User: The target is a bacterial enzyme, D-glycero-beta-D-manno-heptose 1-phosphate adenylyltransferase.

Its sequence is: MAHSVSVPRRSPLNLYTLETLVAAINAAPQDWRPLVLTNGCFDLIHAGHVRYLRAARALGKRLVVGLNSDRSVAALKPKRPIIPEQQRAEVLASLRSVDAVVLFSDRTATTLIEVLQPEIYVKGGDYQLETLPEAAAVQRYGGRIEFIQVEVPSSTTAIVQRILELHGEESPSAWSPQNQP

The starting minibinder, 94 residues long, is: SKREEYRKKLKEFLEELKEEGKITEEDVEFLLKKIPSRHDEDIVKIINYDEEMRDLMYKDLLTLIGNPDGEDVEDDFYFFIFYYAEKVEEKLKQ

Co-folded model of the target and the binder:
Amino acid sequence: MAHSVSVPRRSPLNLYTLETLVAAINAAPQDWRPLVLTNGCFDLIHAGHVRYLRAARALGKRLVVGLNSDRSVAALKPKRPIIPEQQRAEVLASLRSVDAVVLFSDRTATTLIEVLQPEIYVKGGDYQLETLPEAAAVQRYGGRIEFIQVEVPSSTTAIVQRILELHGEESPSAWSPQNQP
Amino acid sequence: SKREEYRKKLKEFLEELKEEGKITEEDVEFLLKKIPSRHDEDIVKIINYDEEMRDLMYKDLLTLIGNPDGEDVEDDFYFFIFYYAEKVEEKLKQ
Repeated sequence: MAHSVSVPRRSPLNLYTLETLVAAINAAPQDWRPLVLTNGCFDLIHAGHVRYLRAARALGKRLVVGLNSDRSVAALKPKRPIIPEQQRAEVLASLRSVDAVVLFSDRTATTLIEVLQPEIYVKGGDYQLETLPEAAAVQRYGGRIEFIQVEVPSSTTAIVQRILELHGEESPSAWSPQNQP
Repeated sequence: SKREEYRKKLKEFLEELKEEGKITEEDVEFLLKKIPSRHDEDIVKIINYDEEMRDLMYKDLLTLIGNPDGEDVEDDFYFFIFYYAEKVEEKLKQ
């Protein structure tokens, strides 16, 4: 079997359901805690995401990312997400700084926080705590909230705009490697 | 149209914040361009509920202004609008 994949049925590595993640943490808390949690859509991953996740990971022993589901993102932003959740999860779970990915469909990360009780909950941006729905959930068990900003001028929108600028009147078949000049 | 009415109410709110010295004209222009009209009804619902919710919306807008290139901040802004609009609706049913 020269090219067989021997990954367990939880493939890709680091992709969990909430139930299996709780079980993994409870089986070996010293390998996970202090636990860092962040959440987001992570659609077209770019260097800004990578730097943010690296900074978040450095705050604790392991980093869990709560990934917003296709359904929850689509409810807020028509035509988004660009990448379906299983593929977004696979890419995210493969990043060196990400120790676990859990999909969720709630509008906030409050349930993930209540179940996982991370020592550190991380947001990108300079939020005021009273506007953050998750703040009360973190405070109930004495967790800490950290805000991380990294300077990388990149976004999913900017990437899409650049693609349209370069290829906006071409058919998608013109983008195929077989059809490229 | 109802969509135009909600956008007008959003603009009036932003102009009030500007007159109070809380945001600049440049901030008003940025916010009107940044916030898609599909969220206007929920924003208006929040700002009209009481002064606490109105102040909370103002602070959410400041976060958006302070992070103009922050994709995750933008996503959270939309999620939080739906969250708070639902909470306002729940309180009105009580």

What is the site like?

Reply: It combines nonpolar target residues, including L76 and P133, with aromatic Y127 and charged K77, R107, K123 and E130. The binder meets it mainly through its fourth and fifth helices. Every structure here, like every gain, loss or tie, is a computed estimate rather than a measurement. Each mutant is compared with the template, the best design so far.

User: Take binder replacements L to N at position 56, K to Y at 59, D to Y at 75 and E to H at 86. Does this mutant hold the target more tightly?

Reply: Seemingly not; its predicted grip loosens sharply. In the template, L56 rests against target T131, while K59, D75 and E86 form salt bridges with target E130, K77 and R107, respectively. The mutant cannot be placed reliably. Removing those charges probably hurts, though no single replacement can be blamed.

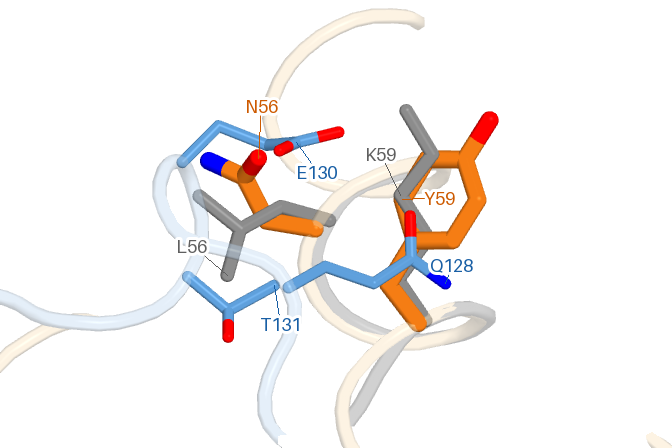
K to Y at position 59 and L to N at 56 are overlaid on the template's pose, with old side chains gray, new ones orange and target Q128, E130 and T131 blue. Only one of the repeated predictions is pictured each time, with dashes for its possible hydrogen bonds; the text goes by what most predictions agree on, which may be fewer bonds.

User: Would H to Y at position 39 bind better or worse than the template?

Reply: Far worse, by prediction. Binder H39, in the third helix, only grazes target L76, yet tyrosine leaves the binding arrangement uncertain. So light a contact does not explain the loss.

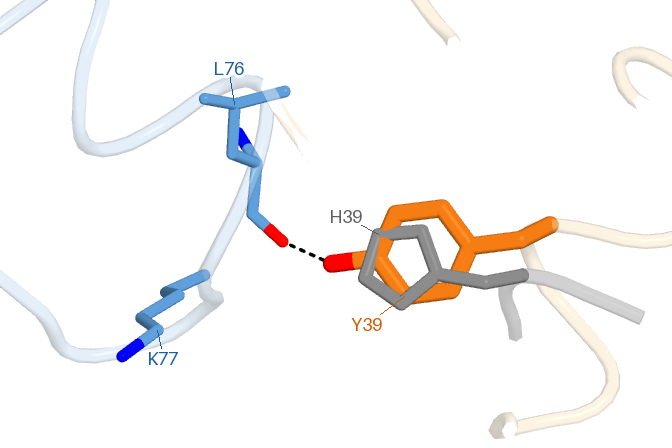
H to Y at position 39 appears beside target L76 and K77.

User: Could E to W at position 86 cost the binder some grip?

Reply: Yes, the modelled grip loosens greatly. Binder E86, in the fifth helix, pairs with target R107. Bulky, neutral tryptophan cannot form that salt bridge, which may be why no dependable complex emerges.

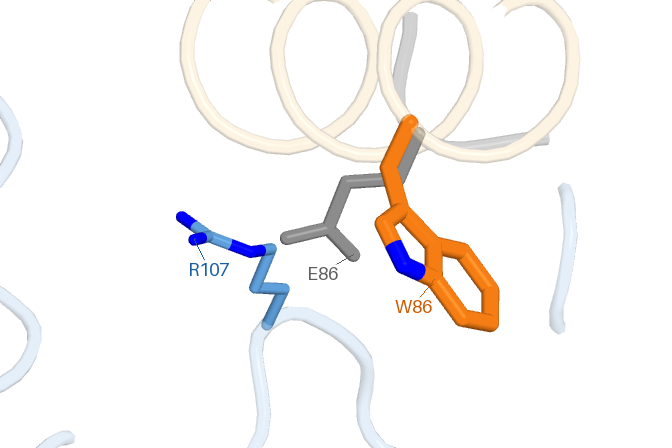
E to W at position 86 is overlaid on the template's pose near target R107.

User: Does combining D to N at position 60, D to E at 69, F to L at 79 and F to D at 82 tighten the hold?

Reply: Seemingly not; the predicted grip is similar, so the template stays. Binder N60 still touches target T131 but loses the hydrogen bond, loop residue 69 loses a faint contact with target S154, and L79 no longer reaches target N68. Binder D82 adds a salt bridge and a backbone hydrogen bond to target R107, so gains may offset losses.

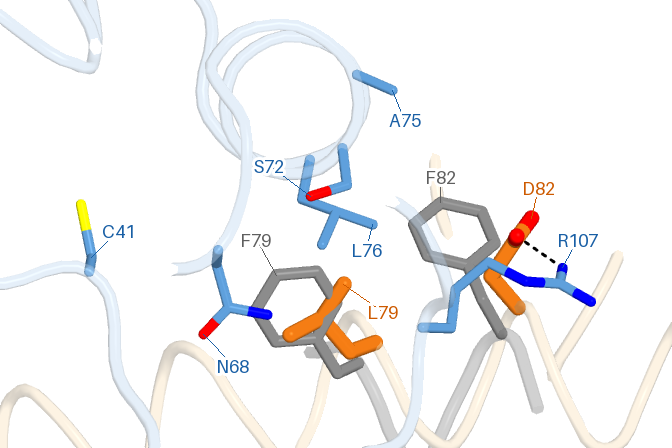
F to L at position 79 and F to D at 82 appear with target C41, N68, S72, A75, L76 and R107.

User: Would F to M at position 82 bind better or worse?

Reply: Better, in the prediction, and it becomes the template. Methionine keeps phenylalanine's contacts with target L76 and R107 and adds target A75. Its flexible, nonpolar chain may follow this surface more closely than a rigid ring.

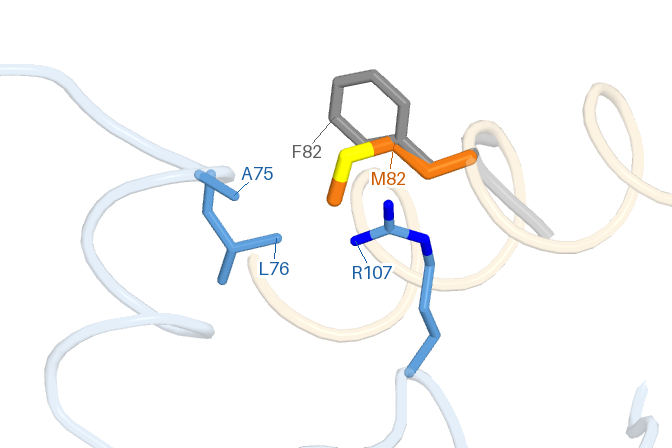
F to M at position 82 appears with target A75, L76 and R107.

User: Could F to L at position 79 with M to G at 82 weaken the grip?

Reply: Yes, the computed grip loosens. Binder L79 gives up target N68 and S72, while G82, lacking a side chain, leaves target A75 and L76 and scarcely reaches R107. Reduced packing is a likely cause, and glycine may also destabilize the helix.

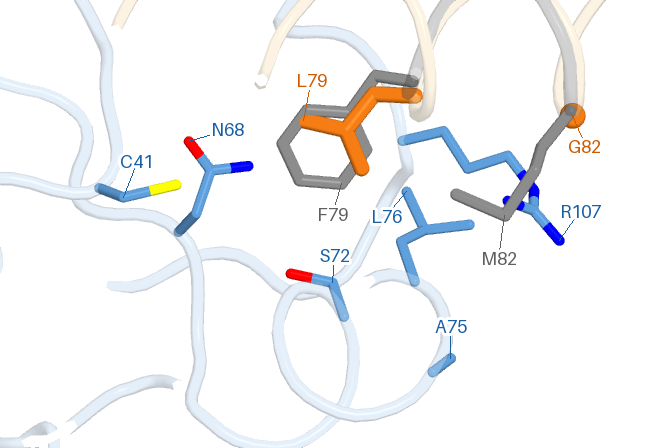
F to L at position 79 and M to G at 82 appear with target C41, N68, S72, A75, L76 and R107.

User: Does V to I at position 73 with F to I at 80 hold on more tightly?

Reply: Seemingly not; predicted binding falls steeply, with no trustworthy placement. Both original residues lie against target Y127, and binder F80 also covers target L132 and P133. The isoleucines may fit this patch poorly, but their effects cannot be separated.

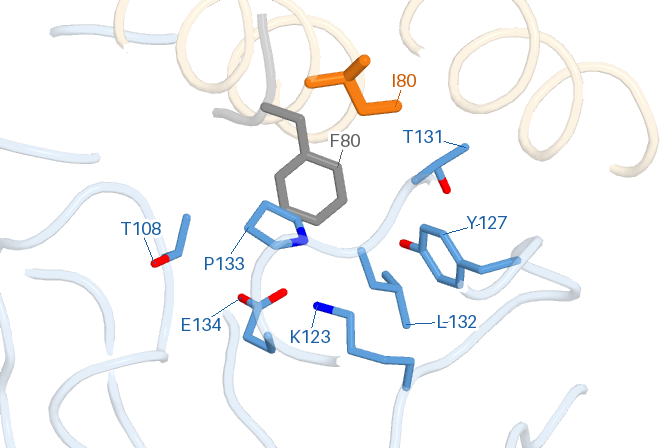
F to I at position 80 is overlaid on the template's pose near target Y127, L132 and P133.

User: Would F to L at position 79 alone be better or worse?

Reply: Far worse, as modelled, and its position on the target is unresolved. Binder F79 spans target N68, S72, L76 and R107, and leucine probably covers too little of that surface. The contacts do not fully explain why mutants carrying it with other replacements fare less badly.

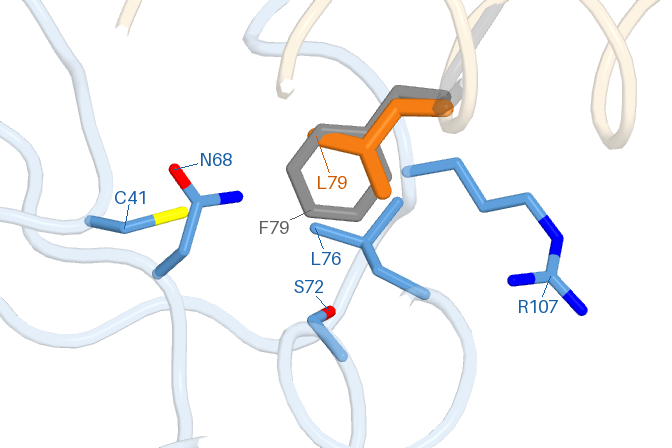
F to L at position 79 appears with target C41, N68, S72, L76 and R107.

User: Could D to A at position 76, Y to S at 78, Y to P at 84 and E to Q at 86 cost some grip?

Reply: Yes, a great deal by prediction, leaving no convincing complex. In the template, D76 and E86 form salt bridges with target K123 and R107, Y78 leans on target L76, and Y84 hydrogen-bonds to the backbone of target T131. Lost charges, lost rings and a helix-disrupting proline could all contribute.

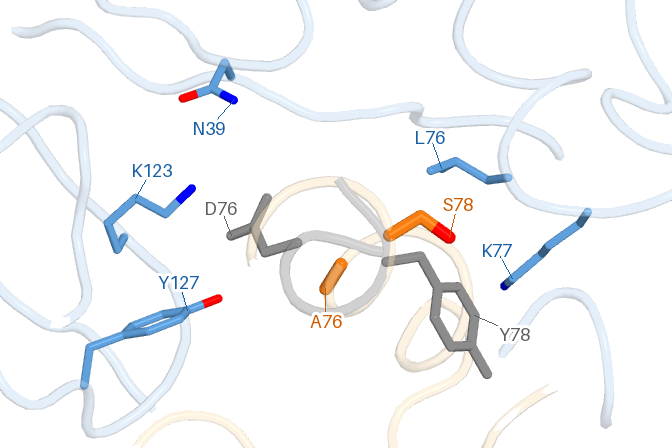
D to A at position 76 and Y to S at 78 are overlaid on the template's pose near target L76, K77, K123 and Y127.

User: Does F to T at position 80 give a tighter hold?

Reply: Seemingly not; the expected grip is far looser and the docking uncertain. In this template, small, polar threonine probably cannot replace the ring's packing against target Y127, L132 and P133.

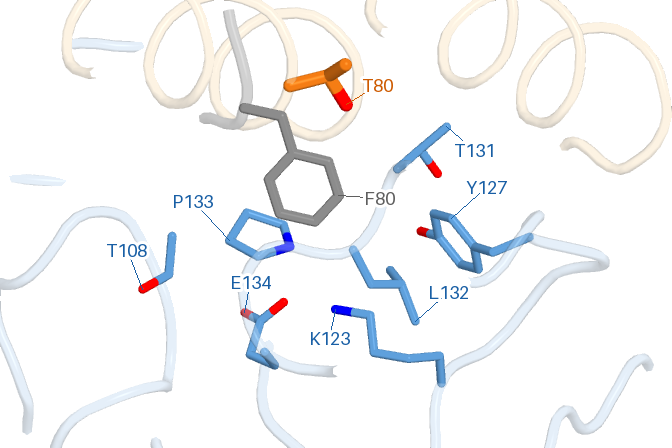
F to T at position 80 is overlaid on the template's pose near target Y127, L132 and P133.

User: Would D to M at position 60 with Y to L at 78 bind better or worse?

Reply: Far better, by prediction, making this the template. Binder M60 touches target T131, as aspartate does, while L78 keeps target L76 and adds K77. Elsewhere, binder P36, H39 and L56 gain packing, although R38 loses a hydrogen bond and D75 its salt bridge to target K77. Broader nonpolar contact may explain the gain, but neither replacement can take sole credit.

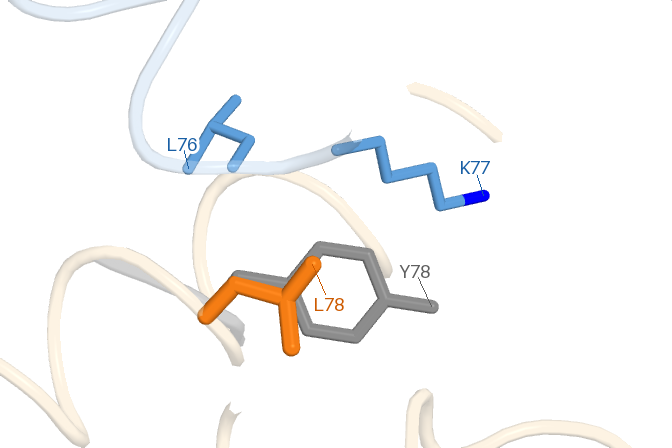
Y to L at position 78 appears with target L76 and K77.

User: Could G to K at position 66 loosen the grip?

Reply: No, the computed grip stays about as before, and the template is unchanged. At this end of the fourth helix, neither residue contacts the target consistently.

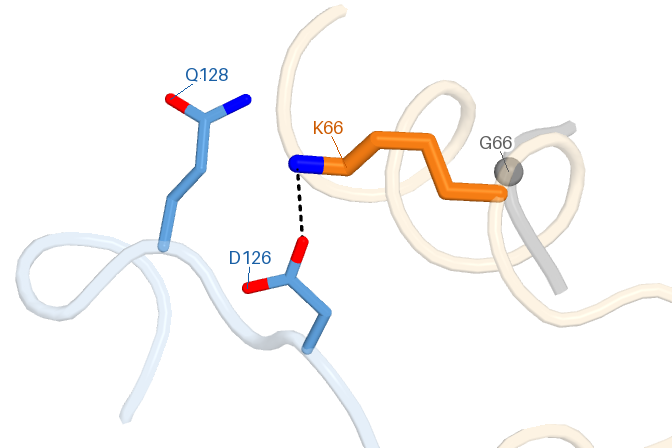
G to K at position 66 appears with target D126 and Q128.

User: Does G to N at position 70 hold on more tightly?

Reply: Seemingly not; predicted binding is similar, so the template stays. The loop glycine makes no lasting contact, and asparagine merely brushes target G124.

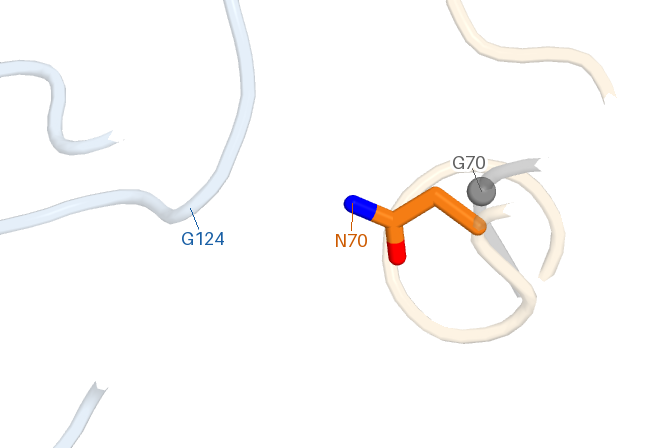
G to N at position 70 appears with target G124.

User: Would L to K at position 56 with F to P at 80 be better or worse?

Reply: Far worse in the prediction, with no reliable arrangement. Lysine puts a charge where leucine meets target T131. Proline removes the ring lying against target Y127, L132 and P133 and may distort the fifth helix. Either could be responsible.

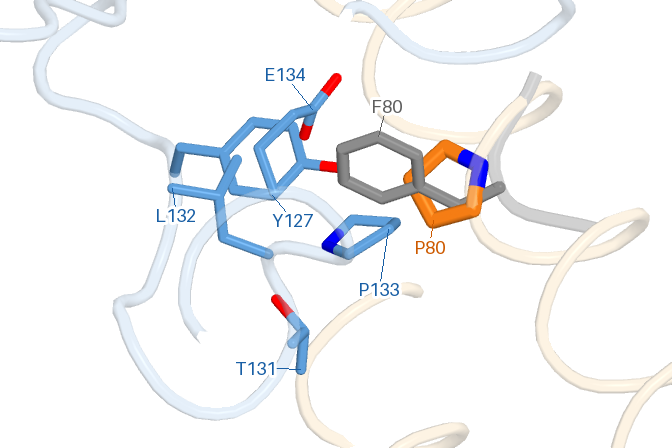
F to P at position 80 appears with target Y127, T131, L132, P133 and E134.

User: Could L to A at position 62 with F to V at 79 cost some grip?

Reply: Yes, the modelled grip weakens greatly. Binder position 62 loses only a glancing contact with target Q128. Binder F79 reaches target C41, N68, S72, L76 and R107 in this template, whereas valine keeps just L76 and R107. That shrinkage plausibly contributes, though it is not isolated here.

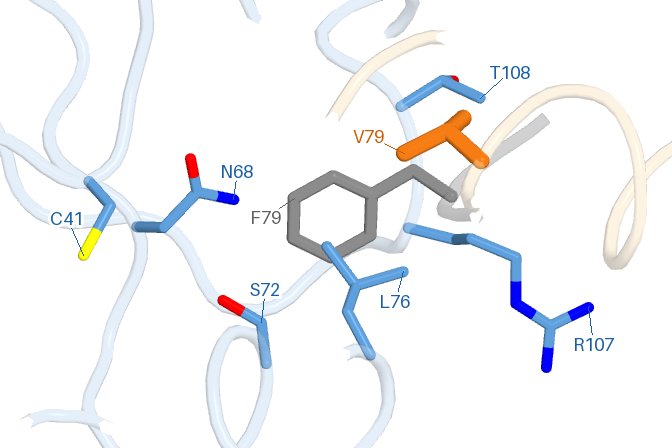
F to V at position 79 appears with target C41, N68, S72, L76, R107 and T108.

User: Does combining G to K at position 66, G to N at 70, D to E at 75 and F to T at 80 tighten the hold?

Reply: Seemingly yes; predicted binding improves, and this becomes the template. Binder K66 and N70 only skim the target loop around G125 and D126, but binder N67 now settles against both, hydrogen-bonding to the D126 backbone. Binder E75 keeps target C41 and L76 but loses a salt bridge to target R80, and binder T80 retains only target P133. Replacing both glycines may steady the binder's loop, yet the contacts do not establish why threonine is tolerated here.

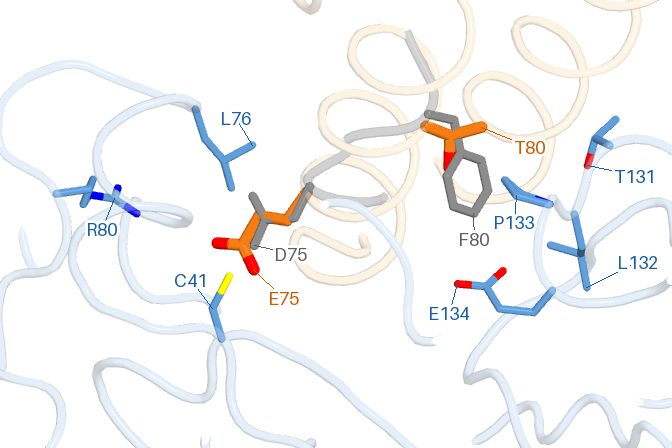
D to E at position 75 and F to T at 80 appear with target C41, L76, R80, L132 and P133.

User: Which design is best overall?

Reply: That mutant, which is predicted to bind far better than the start, with a confidently modelled interface. It carries forward M60, K66, N70, E75, L78, T80 and M82.

Its sequence is: SKREEYRKKLKEFLEELKEEGKITEEDVEFLLKKIPSRHDEDIVKIINYDEEMRDLMYKMLLTLIKNPDNEDVEEDFLFTIMYYAEKVEEKLKQ

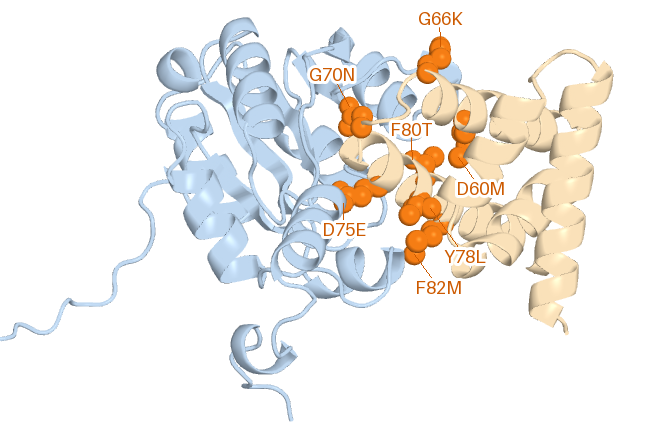
The whole complex shows the target in pale blue and the binder in pale orange, with side chains differing from the start as orange spheres.

User: What does this target want from a binder?

Reply: The predictions favor a helix with a nonpolar face: aromatic F79 spanning target C41, N68, S72, L76 and R107, flexible M82 beside target A75, and Y83 and Y84 against target P133. Binder M60 and L78, meeting target T131 and L76, are favored as a pair. Around them, the best model matches charges, pairing binder E86 with target R107, D76 with target K123, E71 with target K77 and R80, and K59 with target E130.

The predictions argue against tyrosine at binder position 39, tryptophan at 86 and smaller side chains at 79. Glycine or proline in the fifth helix also looks unfavorable, although that evidence comes from combined replacements. Position 80 depends on context: losing its ring is tolerated only in the design with the other supporting replacements.